# Binding an exposed strand surface with a nanobody

A surface built largely from β-strands poses a mixed chemical problem. Its exposed backbone needs hydrogen-bond partners, its nonpolar side chains benefit from being covered, and its acidic groups are costly to take out of water. Our target, a gamma-butyrobetaine hydroxylase-like N-terminal domain-containing protein from Pseudomonadota, presents all three at one site.

Target sequence: MCPDKPYEPWPDNIIYEASDRLLVIKFNSGEEFNLPAEYLRVESPSAEVMGHNGKKNIVYGRKFVGITNIEEVGNYAVRLIFDDLHDTGIYTWERLYELGQGYSENWKRYISELDKKGLSREP

Starting nanobody (VHH): DVQLVESGGGLVQAGGSLRLSCAASGFTVGDYSTYWGRQAPGKGREWVSGIFRRRKITAYASSVKGRFTISRDNAKNTLYLQMNNLKPEDTALYYCARNNPGSPGLDYWGQGTQVTVSS

Structure prediction before any mutation:
Amino acid sequence: MCPDKPYEPWPDNIIYEASDRLLVIKFNSGEEFNLPAEYLRVESPSAEVMGHNGKKNIVYGRKFVGITNIEEVGNYAVRLIFDDLHDTGIYTWERLYELGQGYSENWKRYISELDKKGLSREP
Amino acid sequence: DVQLVESGGGLVQAGGSLRLSCAASGFTVGDYSTYWGRQAPGKGREWVSGIFRRRKITAYASSVKGRFTISRDNAKNTLYLQMNNLKPEDTALYYCARNNPGSPGLDYWGQGTQVTVSS
Repeated sequence: MCPDKPYEPWPDNIIYEASDRLLVIKFNSGEEFNLPAEYLRVESPSAEVMGHNGKKNIVYGRKFVGITNIEEVGNYAVRLIFDDLHDTGIYTWERLYELGQGYSENWKRYISELDKKGLSREP
Repeated sequence: DVQLVESGGGLVQAGGSLRLSCAASGFTVGDYSTYWGRQAPGKGREWVSGIFRRRKITAYASSVKGRFTISRDNAKNTLYLQMNNLKPEDTALYYCARNNPGSPGLDYWGQGTQVTVSS
């Protein structure tokens, strides 16, 4: 890796743990992230999440969402298929790495936004 | 035109091994991501494993991690699933699939191959 070039994340393997609804990814850094399917679903880059005018549509009620399929997209991303009737989410390896690193902060922000809007994780 | 034919299933005792094959025709297996799924009696379809086109990244359901190994032989145009240390809960109809380039979803072809793990 060039010293002046940012780390380029690349997975070594991917495990989906259906009982706990966790996507487990080990990256070439040696880091391993346990990413809840709910977290991935609510942080989805889909049009459902990204509203017009740059305002994000908050996704809620997904406490028990699972991943049914994991499909390669090109050579830079993965499509995650969720079981909540929405076929959403192409995630680049870089995005998954960012989501892993930022889990604690992103999740706290998400819970805070749910509270502000009177919404619940419960379906 | 595109066809996937599964074989290698059978009856095996717990702790045993089987190697499933998925012969592809009508396309080059190395140009696609390919996957194994299974359907156990009284249960819905379960994604089991995938092997990505580039860098051979592999993905597994945790229920099979460390016991199953997905691989592919481009010269034989065949996808494989090596299943070791089989358990009764692995009993299912196993089928292979490939991704649809440029659109979402997997295509499943063929009738699948039955794996039955006793006691």

Every structure and binding outcome described here is predicted by computation, and none is measured. Residues are numbered sequentially along each chain, without an antibody numbering scheme.

At the start, the binder's Thr58, Tyr60 and Ser62 pair backbone to backbone with the target strand bearing Ile14 and Tyr16. Of the binder's three variable loops, CDR1 faces target Glu71 and Glu72, CDR2 reaches target Trp10, Pro11 and Trp93, and CDR3 lies against target Glu71 and Arg79. Each round modifies the best design so far and is compared with it.

## The CDR3 loop and the contact with target Pro11

Round 1 tries G105K in CDR3, where the glycine's backbone forms a hydrogen bond with target Glu71. The variant is a poorer predicted binder and is dropped. It has no reliably modelled position on the target. Lysine might seem a natural partner for glutamate, but glycine fits spaces and backbone angles that other residues cannot, which may matter more here.

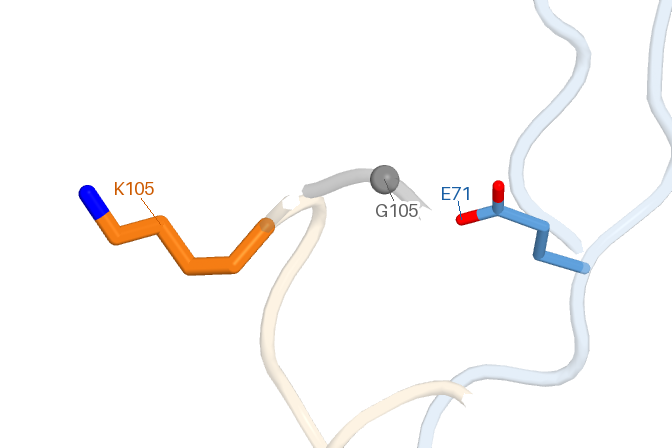
G105K laid onto the earlier design's pose near target Glu71, with the old side chain in gray, the new one in orange and target residues in blue. In every panel, a dashed line is a polar contact in that particular model; the text counts only contacts that most of the models share.

Round 2 makes I57E in CDR2, replacing an isoleucine that rests against target Pro11. This design is expected to be a weaker binder, so Ile57 stays. The placement of the variant is uncertain, but a carboxylate beside a nonpolar proline ring would probably give up water for little in return.

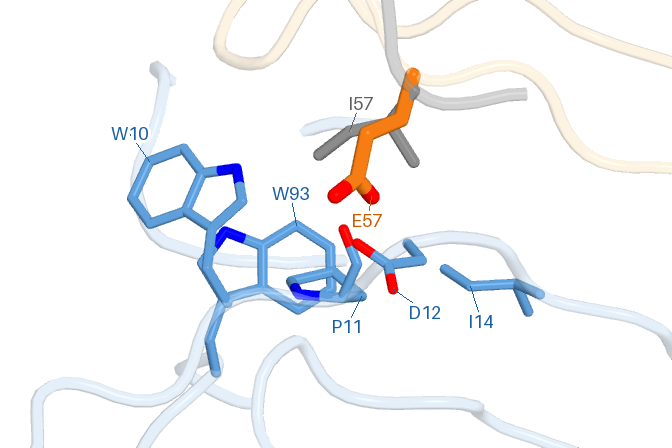
I57E laid onto the earlier design's pose, with target Trp10, Pro11, Asp12, Ile14 and Trp93.

Round 3 returns to the glycine whose backbone bonds to target Glu71, this time with G105Y. The result is a poorer predicted binder and is set aside. No dependable complex emerges. Since a flexible cation and a neutral ring both do worse, the likely trouble is added bulk or the loss of glycine's backbone freedom.

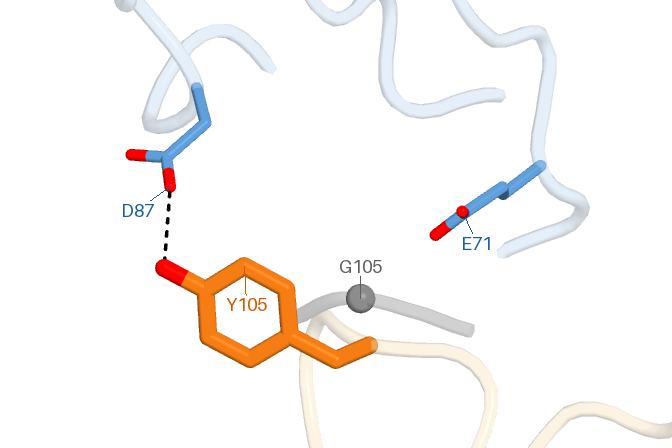
G105Y with target Glu71 and Asp87.

Round 4 introduces S103R at a CDR3 serine that only grazes target Arg79. The variant is expected to be a stronger binder and becomes the best design so far. The arginine has just as little contact with Arg79, and elsewhere binder Ser33 loses its hydrogen bond to target Glu72. These contacts do not explain the gain.

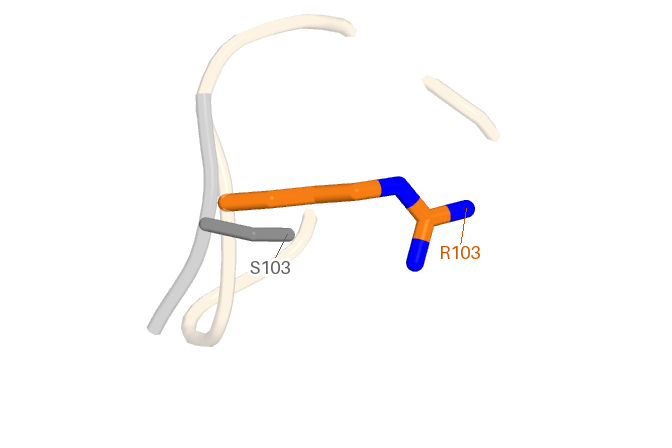
S103R, with no target residue close enough to be drawn.

Round 5 tests I57Y, where the isoleucine now lies against both Trp10 and Pro11 of the target. This is a far poorer predicted binder and is not kept. The nanobody cannot be placed with confidence. Although aromatic rings often stack well on proline and tryptophan, tyrosine may be too long and rigid for the space that isoleucine fills.

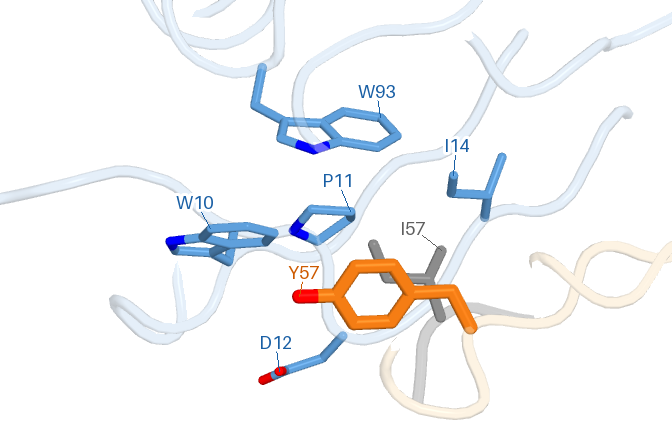
I57Y among target Trp10, Pro11, Asp12, Ile14 and Trp93.

## Around the target strand from Ile70 to Glu72

Round 6 combines Y35K/A59L/G105R. Binder Tyr35 leans on target Glu71 and hydrogen-bonds to the backbone of Glu72, Ala59 touches target Ile14, and Gly105 has its backbone bond to target Glu71. The combination is expected to be a much weaker binder and is discarded. There is no trustworthy arrangement to inspect. The result fits the earlier losses on replacing Gly105, but any of the three substitutions could contribute.

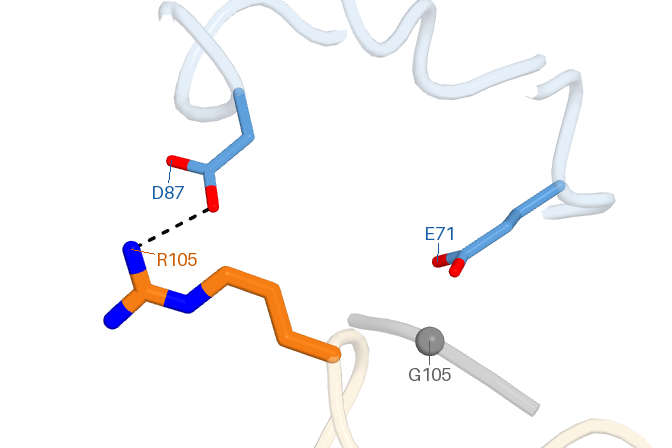
G105R with target Glu71 and Asp87.

Round 7 combines S33F/R54F/L106D, one substitution in each loop. Beforehand, binder Ser33 just brushes target Glu72, Arg54 has only a glancing contact with target Asn75, and Leu106 sits against target Glu71. The new design is a far better predicted binder, and all three substitutions are carried forward with Arg103.

Phe33 now lies across target Ile70, Glu71 and Glu72. Phe54 meets target Trp10 and Asn75, and its backbone bonds to Glu72, while Asp106 makes no lasting contact. The surroundings shift too. Binder Arg53 settles against target Glu72, and binder Asn99 both touches and hydrogen-bonds to target Glu71. Meanwhile Tyr35 gives up its contacts with these glutamates and Gly105 loses its backbone bond.

A plausible reading is that the rings cover surface that was loosely engaged before. Even glutamate has nonpolar methylene groups for a ring to rest on. This round alone, however, cannot divide the credit.

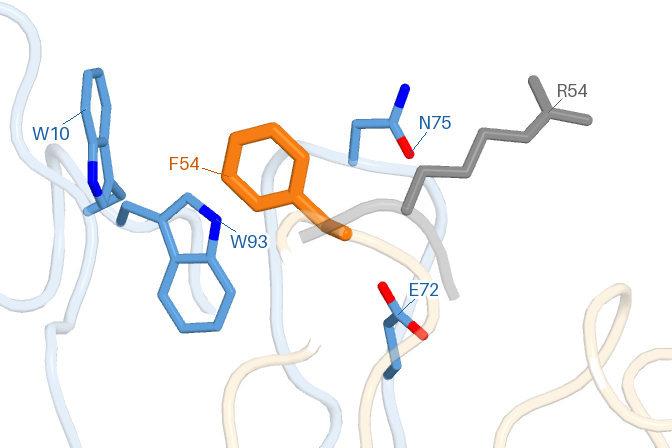
R54F with target Trp10, Glu72, Asn75 and Trp93.

Round 8 makes F33S, restoring serine in place of the ring that spans target Ile70, Glu71 and Glu72. The variant is expected to be a much weaker binder, and Phe33 is retained. With serine, the binding geometry becomes uncertain. Because Phe54 and Asp106 are still present, this comparison isolates Phe33 as important in this design, probably for its coverage of the strand.

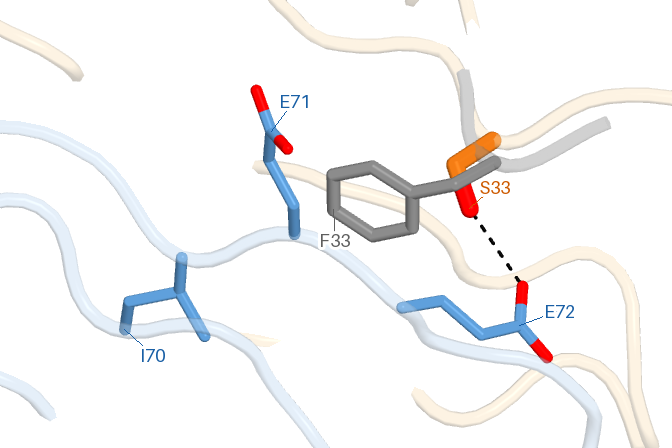
F33S beside target Ile70, Glu71 and Glu72.

Round 9 tries R53N in CDR2. In the best design so far, the arginine lies against target Glu72, forms a salt bridge with it and also bonds to it through the binder backbone. It makes a further hydrogen bond to the backbone of target Gly74. The variant is a better predicted binder, so Asn53 is carried forward.

Of those contacts, asparagine keeps only the backbone bond to Glu72, while binder Trp47 gains contact with target Asn69. The contacts offer no clear explanation. One possibility is that ordering and desolvating the long arginine costs more than its salt bridge repays, as can happen at protein surfaces.

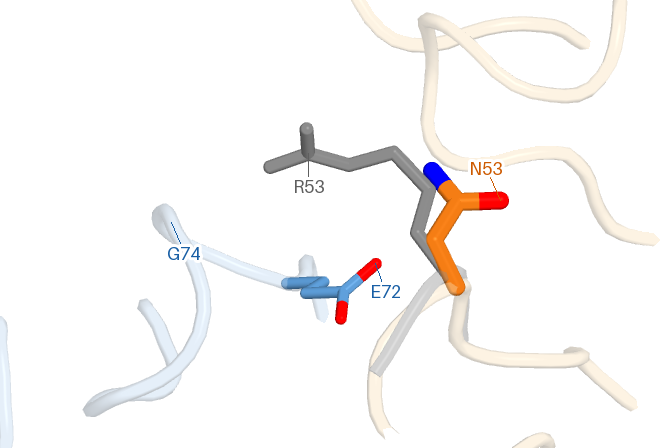
R53N with target Glu72 and Gly74.

## The target's tryptophans and the neighbouring strand

Round 10 makes F54V. At this stage Phe54 touches target Trp10, Asn75 and Trp93, and its backbone bonds to target Glu72. The valine design is a far poorer predicted binder and is dropped. Valine preserves these contacts except the one with Trp93. Elsewhere, binder Tyr35 gains contact with target Asn69, but the hydrogen bonds from binder Thr58 to target Ile14 and from binder Asn99 to target Glu71 disappear. Valine seems too short to reach both tryptophans, and the nanobody may shift as a result.

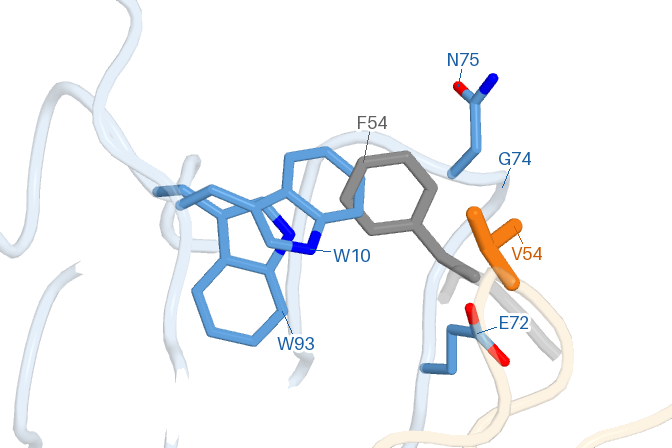
F54V with target Trp10, Glu72, Gly74, Asn75 and Trp93.

Round 11 tests I57R at the isoleucine resting on target Pro11. This variant is expected to be a much weaker binder, and Ile57 stays. No well-defined complex is predicted. An acid, a polar aromatic and a base have now all done worse here, which suggests a need for a compact nonpolar side chain.

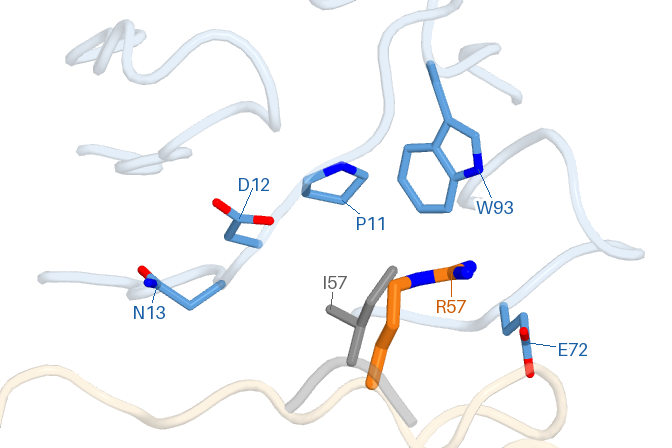
I57R laid onto the earlier design's pose, with target Pro11, Asp12, Asn13, Glu72 and Trp93.

Round 12 introduces F54M, exchanging the ring that touches target Trp10, Asn75 and Trp93 for a flexible nonpolar chain. It is a far poorer predicted binder and is not adopted. Methionine still reaches Trp10 and Asn75 and keeps the backbone bond to target Glu72. As with valine, the Trp93 contact is lost, along with the backbone bond between binder Thr58 and target Ile14. Hydrophobicity alone appears insufficient, and the broad, flat shape of the ring probably matters.

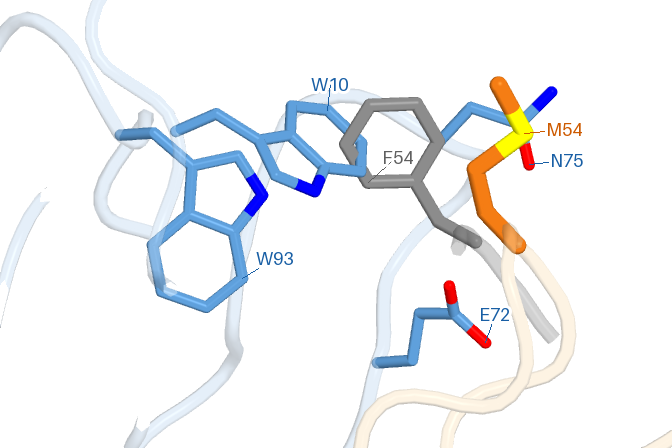
F54M with target Trp10, Glu72, Asn75 and Trp93.

Round 13 combines F33L/N100S/P101L. Binder Phe33 covers target Ile70 through Glu72, Asn100 has no persistent partner on the target, and Pro101 only skims target Glu71 and Arg79. The design is expected to be a much weaker binder, and none of the substitutions is kept. Its position on the target is unresolved. Losing the ring at position 33 would fit round 8, but the CDR3 changes could also disturb that loop.

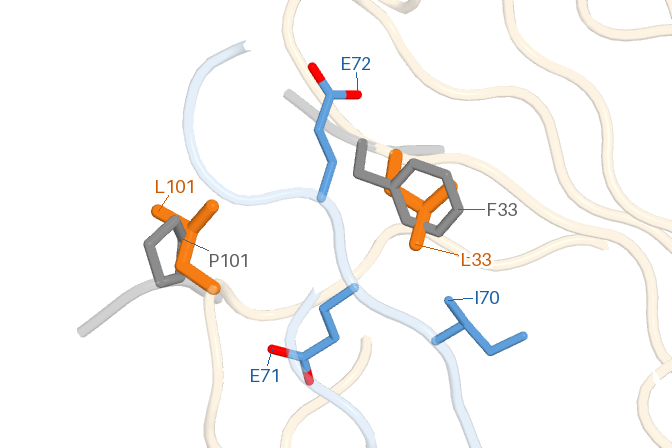
F33L and P101L with target Ile70, Glu71 and Glu72.

Round 14 tries F54K, putting a positive charge where the ring meets target Trp10, Asn75 and Trp93, close to Glu72. The outcome is a far poorer predicted binder, so Phe54 remains. The modelled complex is too uncertain to yield contacts. Lysine can pair with acids or tryptophan faces, but here it probably brings a desolvation cost without replacing the ring's surface.

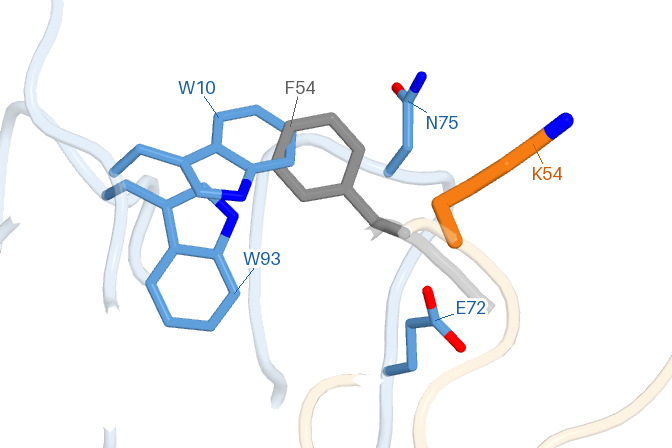
F54K with target Trp10, Glu72, Asn75 and Trp93.

Round 15 makes F54H, offering a smaller, more polar ring to the same target tryptophans and Asn75. The variant is expected to be a weaker binder and is set aside, though the loss is less severe than with valine, methionine or lysine. Histidine retains contact only with Asn75, while binder Asn53 gains a hydrogen bond to target Glu72. That bond may soften the loss, but histidine, too, fails to span the tryptophans.

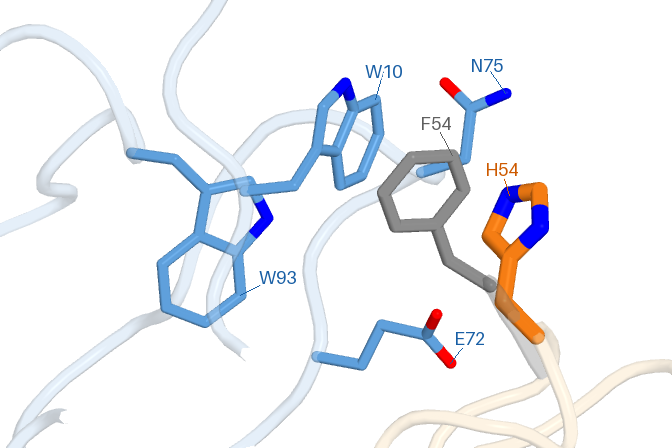
F54H with target Trp10, Glu72, Asn75 and Trp93.

Round 16 applies F33S to the design that now carries Asn53, again removing the ring from target Ile70, Glu71 and Glu72. The variant is a far poorer predicted binder and is discarded. Serine touches only Glu72, and binder Asn99 loses both its packing and its hydrogen bond with target Glu71. Phe33 thus seems to cover the strand and also help hold a CDR3 contact in place.

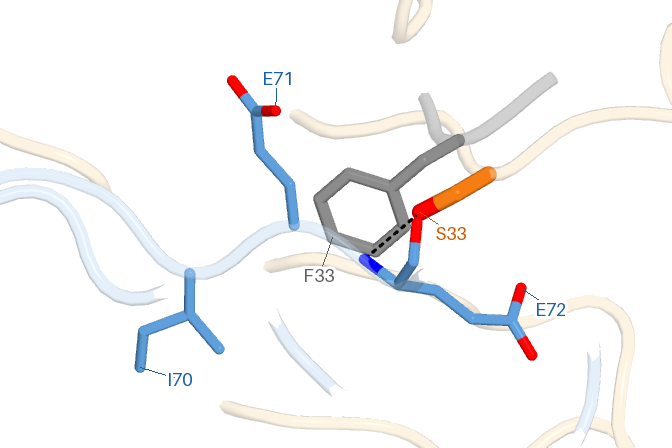
F33S with target Ile70, Glu71 and Glu72.

## The interface as a whole

The best design overall is the one from round 9, which carries S33F/R53N/R54F/S103R/L106D. It is a far better predicted binder than the starting nanobody, and its interface is modelled with confidence.

Final sequence: DVQLVESGGGLVQAGGSLRLSCAASGFTVGDYFTYWGRQAPGKGREWVSGIFNFRKITAYASSVKGRFTISRDNAKNTLYLQMNNLKPEDTALYYCARNNPGRPGDDYWGQGTQVTVSS

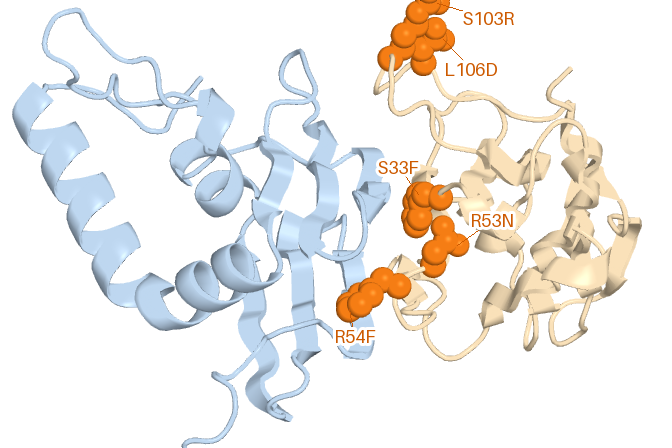
The whole final complex, with the target in pale blue, the binder in pale orange and the side chains that differ from the start as orange spheres.

The predictions favor a binder that combines backbone pairing with closely fitted nonpolar side chains. The pairing joins binder Thr58, Tyr60 and Ser62 to target Ile14 and Tyr16. Beside it, binder Trp47 covers target Asn69 and Ile70, and binder Phe52 meets target Ile14, Glu72, Val78 and Trp93. No round varies these positions, so their importance is inferred from the modelled structure.

Among the binder positions tested, the clearest preferences are phenylalanine at 33 to lie across target Ile70 through Glu72, phenylalanine at 54 to reach both target Trp10 and Trp93, and the compact, nonpolar isoleucine at 57 against target Pro11. Asparagine at 53 and arginine at 103 are also favored, for less evident reasons, while the effect of Asp106 is never isolated.

The predictions argue against shrinking position 33 to serine, against aliphatic, polar or charged replacements at 54, and against charge or extra bulk at 57. They also favor leaving glycine at 105, although that is tested only while its backbone bonds to target Glu71. Despite the acidic residues at this site, they favor choosing side chains for shape and coverage over placing a positive charge beside each glutamate.